# Shaping a nanobody against a rhodanese domain

The nanobody in this tutorial covers a patch of loops and helices on a rhodanese domain-containing protein from Pseudomonadota. The patch mixes hydrophobic side chains with lysines and exposed backbone. All structures and changes in binding described here are predicted, not measured.

Target sequence: MRKTLLVLLILSFVIVNTSRADDLAPESVKGARTISTETAKLFFNKGYLFIDVRGLEDYSVGHIPGAYHLSVRCDFDEQKLSAILNKAQPAVIYCNGSSCLGSSIAIKKAIEWGWTNIFYYREGITDWKQKSYPVFALEP

Starting nanobody: QVQLVESGGALVQPGGSLRLSCAASGFTSDGKFIRWYRQAPGKEREWVAGMYSKSSFKSYEDSVKGRFTISRDDARNTVYLQMNSLKPEDTAVYYCNVYTPRHYWGQGTQVTVSS

Here is the predicted structure of the unmutated complex.
């Protein structure tokens, strides 16, 4: 009886921890500054480069106006980033929001490659839309 | 060489209208996001409106929605900003901008809305 109780407790603990740990983007990325939606809007007004790292389908349906598309799965490599952004130039990297790991993954790569002025927009386009800020879509 | 030349800025009374032009050259405009910014004295530059070169889809800052319209003439490689119901707070130097793959700015055109 004691051994069976211990196995059930271990199984419950593993299930709970695994499920919760995998669902949320990190709150910060070492070497980048996490910014709020309000700060992202200020940077948008200043003309900072925004990089949308979602898939092309999501980008086509709606993105922050003028955001450059570099899918983290398919397109986000050092050469392509160098073609659009100097290593000290400010840029905002985003995806859907706090349930999307794509922006933190892309930012980790950019920091490893030597970019020094990256802003982590964790709340992403979901919160941008919630604030009624401008959104662009590509024609089908 | 990428060049952007704004024109059409003037002194106008509140409630009046102006049309700004941005003549673009030296780049392939295909798929580019072309936008208008403005900067009032003592303030930071702010985005006003933008559109992609071959799209009817347009986007605006909230303070100008319903009053300003961005458009383009592909044959002339020119982007326009039609400004209606002008207010004193619209007083600024207006710049056009394109990213390809660096930011390029025009020299600006002054709009003054004053009695």
């Amino acid at each position: 009886m004691r051994k069976t109780l211990l196995v059930l407790l271990i199984l419950s603990f593993v299930i709970v921890n695994t499920s919760r740990a995998d669902d949320l983007a990190p709150e910060s990325v070492k070497g980048a500054r996490t910014i709020s939606t309000e700060t992202a809007k200020l940077f948008f007004n200043k003309g900072y480069l925004f990089i949308d790292v979602r898939g092309l389908e999501d980008y086509s349906v709606g993105h922050i106006p003028g955001a450059y598309h570099l899918s983290v799965r398919c397109d986000f490599d050092e050469q392509k980033l160098s073609a659009i952004l100097n290593k000290a130039q400010p840029a905002v990297i985003y995806c859907n929001g706090s349930s999307c790991l794509g922006s933190s993954i892309a930012i980790k790569k950019a920091i490893e490659w030597g970019w020094t002025n990256i802003f982590y927009y964790r709340e992403g386009i979901t919160d941008w839309k919630q604030k009624s800020y401008p959104v662009f879509a590509l024609e089908p | 060489q990428v060049q952007l030349v704004e024109s059409g800025g003037a002194l106008v009374q509140p409630g009046g209208s102006l049309r700004l032009s941005c003549a673009a050259s030296g780049f392939t405009s295909d798929g580019k996001f072309i936008r208008w910014y403005r900067q009032a004295p003592g303030k930071e530059r702010e985005w006003v409106a933008g559109m992609y070169s071959k799209s009817s889809f347009k986007s605006y800052e909230d303070s100008v929605k319903g009053r300003f319209t961005i458009s383009r003439d592909d044959a002339r490689n020119t982007v326009y900003l039609q400004m209606n119901s002008l207010k004193p707070e619209d007083t600024a130097v207006y710049y056009c901008n394109v990213y390809t793959p660096r930011h390029y700015w025009g020299q600006g055109t002054q709009v003054t809305v004053s009695s």

Numbering runs sequentially along each chain, without an antibody scheme. Each step mutates the binder and is compared with the best design so far, initially the starting nanobody.

## Step 1

Problem: Do Phe33 to Val in CDR1 and Tyr52 to His in CDR2 bring about stronger predicted binding?

Solution: No, predicted binding weakens, and both are dropped. Phe33 lies against target Pro65, Gly66 and Phe136, while Tyr52 hydrogen-bonds to target Tyr59 and His63 and touches Phe136. The smaller replacements may cover this surface poorly, but the variant has no reliable pose, and their effects cannot be separated.

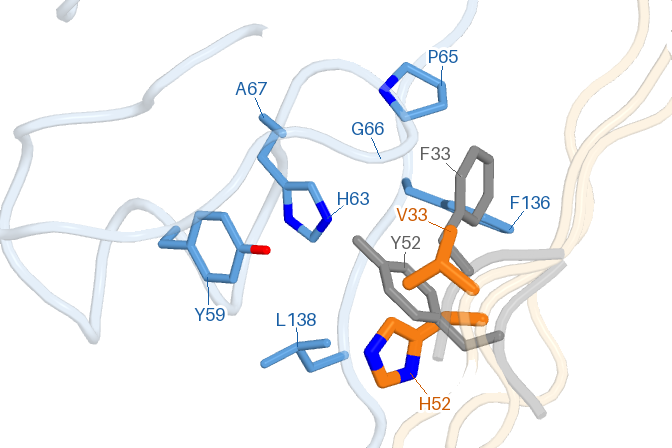
Phe33 to Val and Tyr52 to His, overlaid on the earlier pose near target Pro65 and Phe136, with old side chains gray, new ones orange and target residues blue. In every panel, a dashed line is a polar contact in that particular model; the text counts only contacts that most of the models share.

## Step 2

Problem: True or false: Pro101 to Leu with Arg102 to Glu, both in CDR3, would boost affinity.

Solution: True, predicted affinity goes up, and both are kept. Pro101 contacts only target Ile84, whereas leucine also reaches Ala83 and Leu85 and makes a backbone hydrogen bond to Gln89. Arg102 has no lasting contact, and glutamate merely grazes target Gln89. Wider hydrophobic coverage may explain the gain, though neither mutation is tested alone.

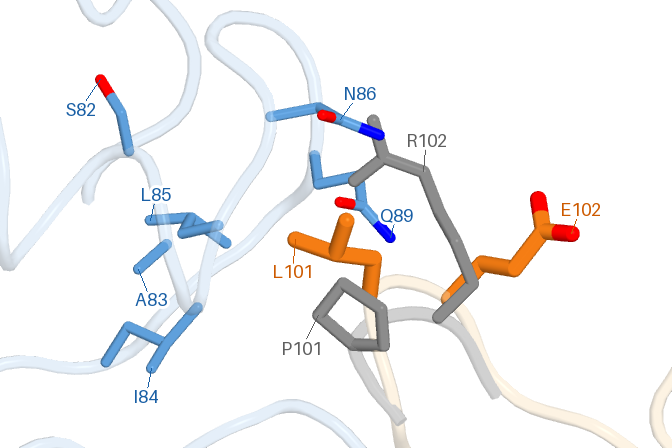
Pro101 to Leu and Arg102 to Glu near target Ile84, Leu85 and Gln89, with the old binder overlaid on the new pose.

## Step 3

Problem: True or false: Ser59 to Arg in CDR2 strengthens binding.

Solution: False; predicted binding gets much weaker, so serine stays. It nestles against target Pro65 and Phe136. A long, charged arginine probably cannot fit this nonpolar spot, although the variant yields no dependable pose to check.

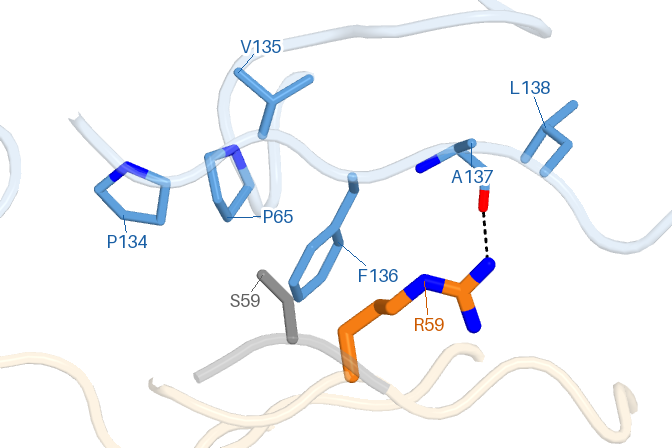
Ser59 to Arg beside target Pro65 and Phe136.

## Step 4

Problem: Estimate whether Tyr52 to His, paired with His103 to Phe in CDR3, improves, impairs or maintains binding.

Solution: The pair likely impairs it and is discarded. Histidine may be too short for Tyr52's bonds to target Tyr59 and His63. Phenylalanine cannot make the side-chain hydrogen bond that His103 offers the backbone of target Gly47. With the pose uncertain, either could be responsible.

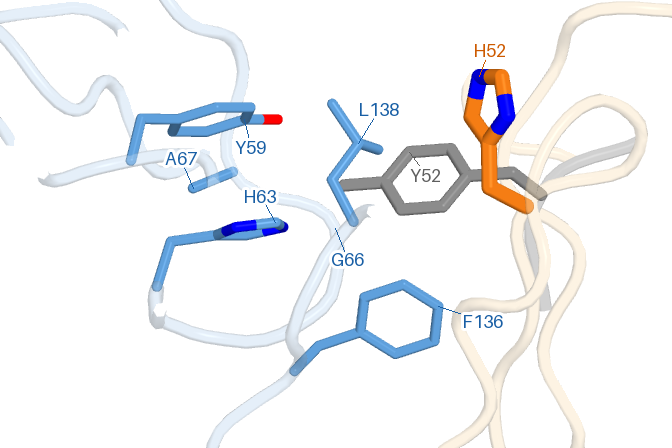
Tyr52 to His, overlaid on the earlier pose near target Tyr59, His63 and Phe136.

## Step 5

Problem: If we mutate Phe57 to Ser in CDR2, do we lose affinity?

Solution: No, we are predicted to gain it, and serine is carried forward. Phe57 rests on target Phe136, Leu138 and Glu139. Serine retains the Phe136 contact and hydrogen-bonds to the backbone of Ala137 and to both backbone and side chain of Glu139. This stretch appears to prefer a small polar partner to a ring.

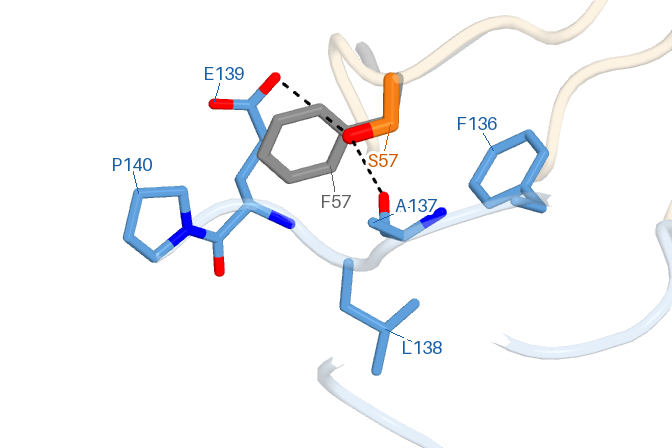
Phe57 to Ser alongside target Phe136, Ala137 and Glu139.

## Step 6

Problem: Would Gly50 to Arg and Tyr52 to Arg, both in CDR2, disrupt binding?

Solution: Yes, predicted binding is severely disrupted, and neither is kept. Gly50 only brushes target Phe136. Tyr52 leans on that ring and now bonds to the Gly66 and Ala67 backbone as well as Tyr59 and His63. The arginines plausibly crowd the site with bulk and charge, but no trustworthy pose emerges.

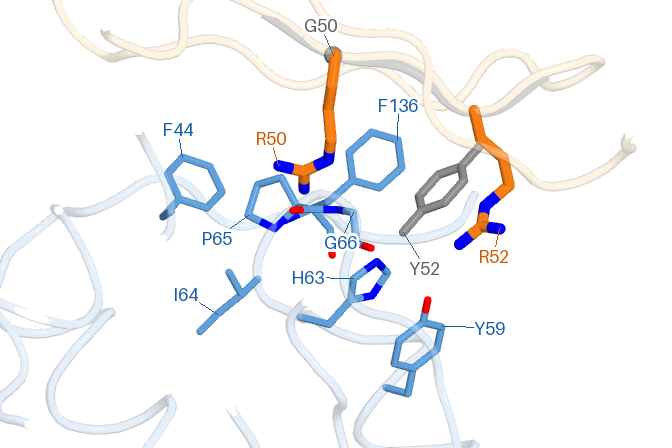
Gly50 to Arg and Tyr52 to Arg, overlaid on the earlier pose near target His63, Pro65 and Phe136.

## Step 7

Problem: Does Tyr52 to Phe bring about stronger binding than that of the best design so far?

Solution: No, modelled binding weakens, so tyrosine stays. Without the hydroxyl, the residue loses its hydrogen bonds and only skims target Gly66 and Tyr68. Both it and binder Phe33 lose contact with target Phe136. In this design, the hydroxyl may help hold the rings in place.

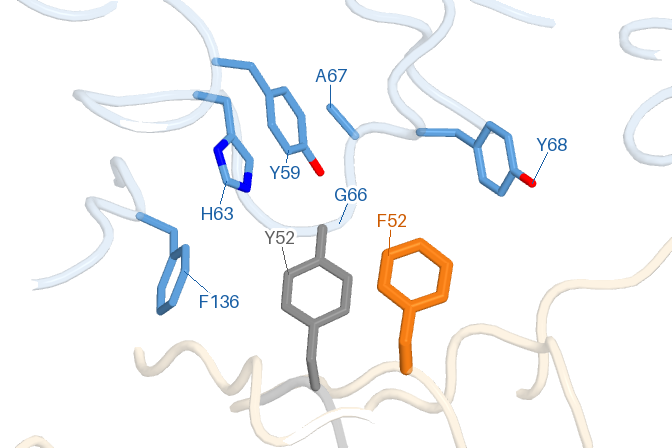
Tyr52 to Phe near target Gly66, Tyr68 and Phe136.

## Step 8

Problem: True or false: Phe33 to His with Leu101 to Thr would boost affinity.

Solution: False; predicted affinity goes down, and both are dropped. His33 hydrogen-bonds to the target's Gly66 backbone but gives up Pro65 and Phe136. Thr101 still touches target Ile84 and Leu85, with its backbone bond moving from Gln89 to Asn86. Binder Tyr37 gains contact with target Gly47, but Tyr52 and Ser57 shed some hydrogen bonds. Either polar replacement may be a poor match for its hydrophobic surroundings.

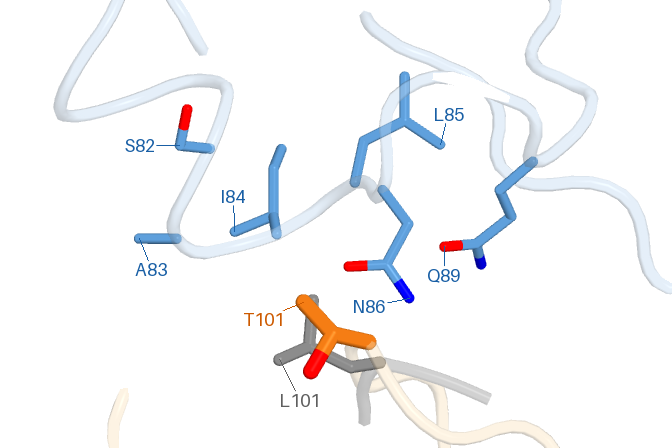
Leu101 to Thr beside target Ile84, Leu85 and Asn86.

## Step 9

Problem: True or false: Phe33 to Leu strengthens binding.

Solution: False; computed binding gets far weaker, and Phe33 remains. No reliable pose is found. Because leucine is also hydrophobic, this lone mutation suggests that target Pro65, Gly66 and Phe136 need the broad, flat face of a phenyl ring.

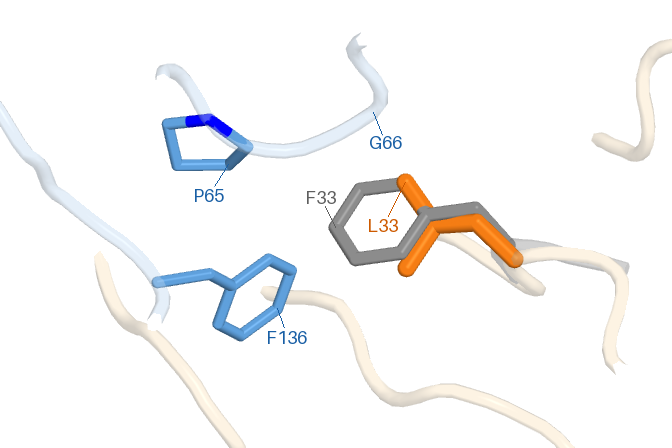
Phe33 to Leu near target Pro65, Gly66 and Phe136.

## Step 10

Problem: Estimate whether Tyr52 to Ser and Ser55 to Leu, both in CDR2, improve, impair or maintain binding.

Solution: They likely impair it greatly and are set aside. Serine at 52 removes the ring that meets target Phe136, while leucine adds bulk where Ser55 only lightly touches target Phe136 and Glu139. Losing the ring is a plausible cause, but the pose is unresolved and the leucine may contribute.

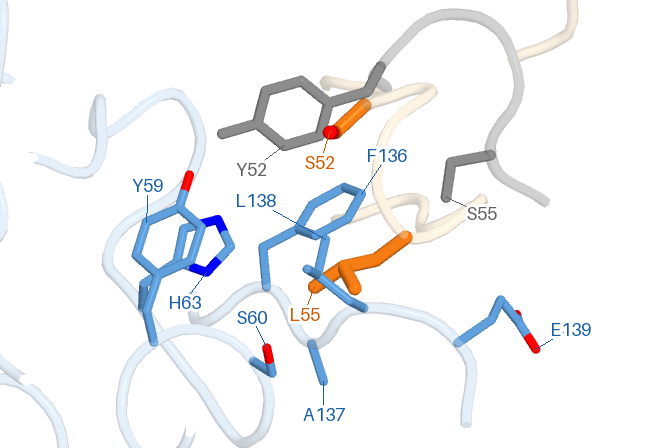
Tyr52 to Ser and Ser55 to Leu, overlaid on the earlier pose near target His63, Phe136 and Glu139.

## Step 11

Problem: If we mutate Glu102 to Val, do we lose affinity?

Solution: No, predicted affinity holds about level, and the best design so far keeps glutamate. Both residues just graze target Gln89, suggesting that the charge matters little. Binder Ser57 loses a hydrogen bond to target Glu139 without evident cost.

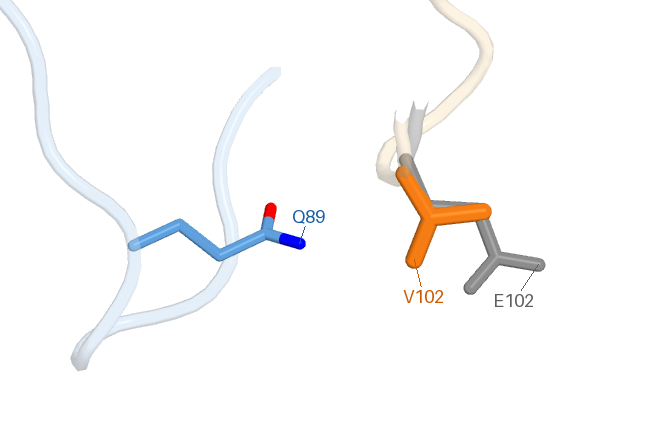
Glu102 to Val beside target Gln89.

## Step 12

Problem: Would Thr100 to Ile and His103 to Ala, both in CDR3, disrupt binding?

Solution: No, they greatly enhance predicted binding, and both are kept. Ile100 loses threonine's faint contact with target Ile84. Ala103 gives up histidine's hydrogen bond to target Gly47 and hardly reaches it. Binder Tyr99 and Leu101 lose hydrogen bonds too, while Glu102 settles against target Gln89 and Ser57 gains a backbone bond to Glu139. These contacts do not explain so large a gain; the loop may simply adopt a more favorable shape.

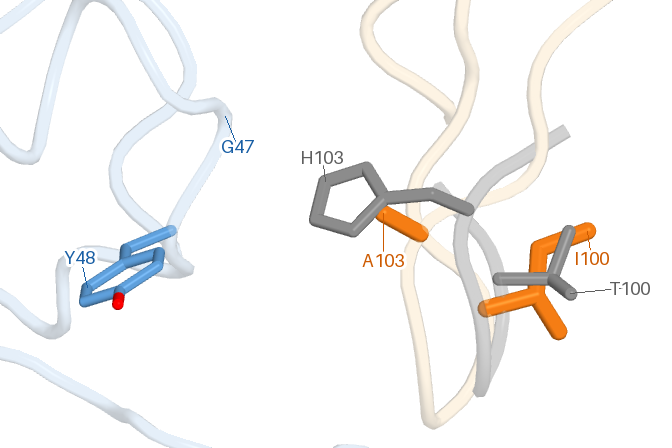
Thr100 to Ile and His103 to Ala, with target Gly47 and Tyr48.

## Step 13

Problem: Does Leu101 to Tyr bring about stronger binding?

Solution: No, binding is predicted to weaken, so leucine stays. Tyrosine retains target Ala83 and Ile84 but misses Leu85. A branched aliphatic side chain seems to follow this surface better than a rigid ring.

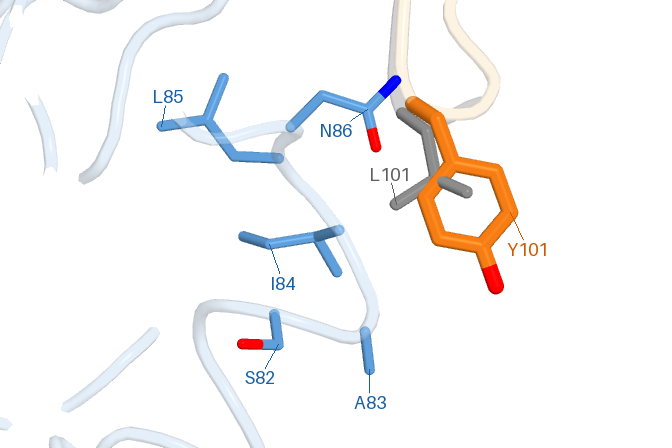
Leu101 to Tyr beside target Ala83, Ile84 and Leu85.

## Step 14

Problem: True or false: Ile34 to Met in CDR1, together with Tyr52 to Phe, would boost affinity.

Solution: True, predicted affinity goes up, and both are adopted. Neither residue at 34 has a persistent target contact. Phe52 loses tyrosine's hydrogen bonds and its contacts with target His63 and Leu138 but, unlike in step 7, stays against Phe136. Met34 or the intervening CDR3 mutations may help seat the ring, though neither mutation in this pair can take the credit alone.

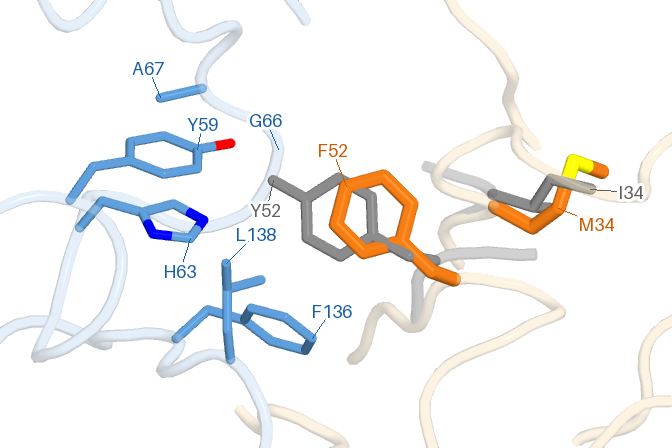
Ile34 to Met and Tyr52 to Phe, with target Tyr59, His63 and Phe136.

## Step 15

Problem: True or false: Ser29 to Phe in CDR1 strengthens binding.

Solution: False; predicted binding is essentially unchanged, and serine stays. Neither side chain consistently reaches the target, so the ring presumably has nothing to grip. Binder Ser57 again loses hydrogen bonding to target Glu139 with little effect.

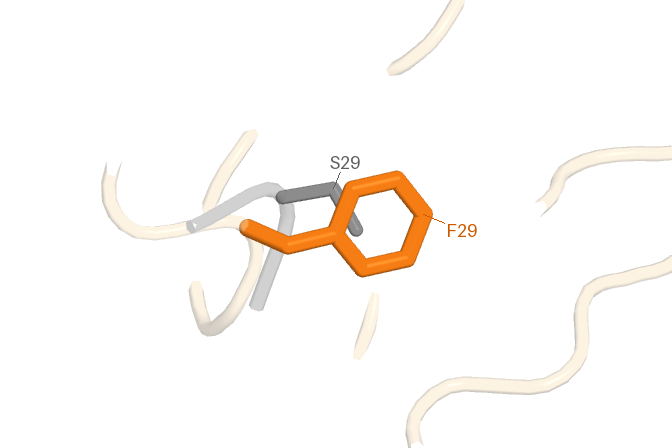
Ser29 to Phe, with no target residue close enough to draw.

## What this target wants

The best design overall comes from step 14. It carries Met34, Phe52, Ser57, Ile100, Leu101, Glu102 and Ala103, has a confidently modelled interface, and is predicted to bind far better than the start.

Final nanobody: QVQLVESGGALVQPGGSLRLSCAASGFTSDGKFMRWYRQAPGKEREWVAGMFSKSSSKSYEDSVKGRFTISRDDARNTVYLQMNSLKPEDTAVYYCNVYILEAYWGQGTQVTVSS

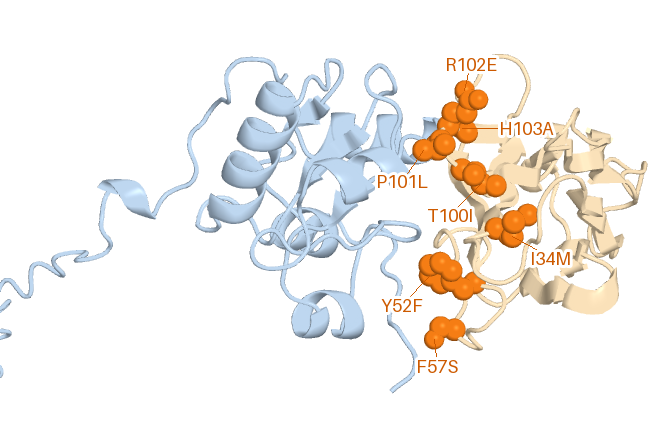
The final complex, with the target pale blue, the binder pale orange and side chains that differ from the start as orange spheres.

The predictions favor aromatic cover around target Pro65 and Phe136: phenylalanine at binder position 33, and tyrosine or phenylalanine at 52, depending on the rest of the design. Nearby they favor serines at 57 and 59, which hydrogen-bond to the target backbone. In CDR3 they favor Leu101 against target Ile84 and Leu85, and Ile100 with Ala103 as a pair. Positions 29 and 102 appear tolerant.

Untested binder residues complete the modelled interface. Trp47 lies against target Phe44, Pro65 and Pro134, Tyr37 and Trp105 meet Gly47, Tyr99 covers Leu49, and Glu61 forms a salt bridge with Lys41.

The predictions argue against shrinking the rings at 33 and 52, placing arginine near target Phe136, or putting tyrosine at 101. They also caution against judging a design by hydrogen bonds alone, since some favored steps give them up.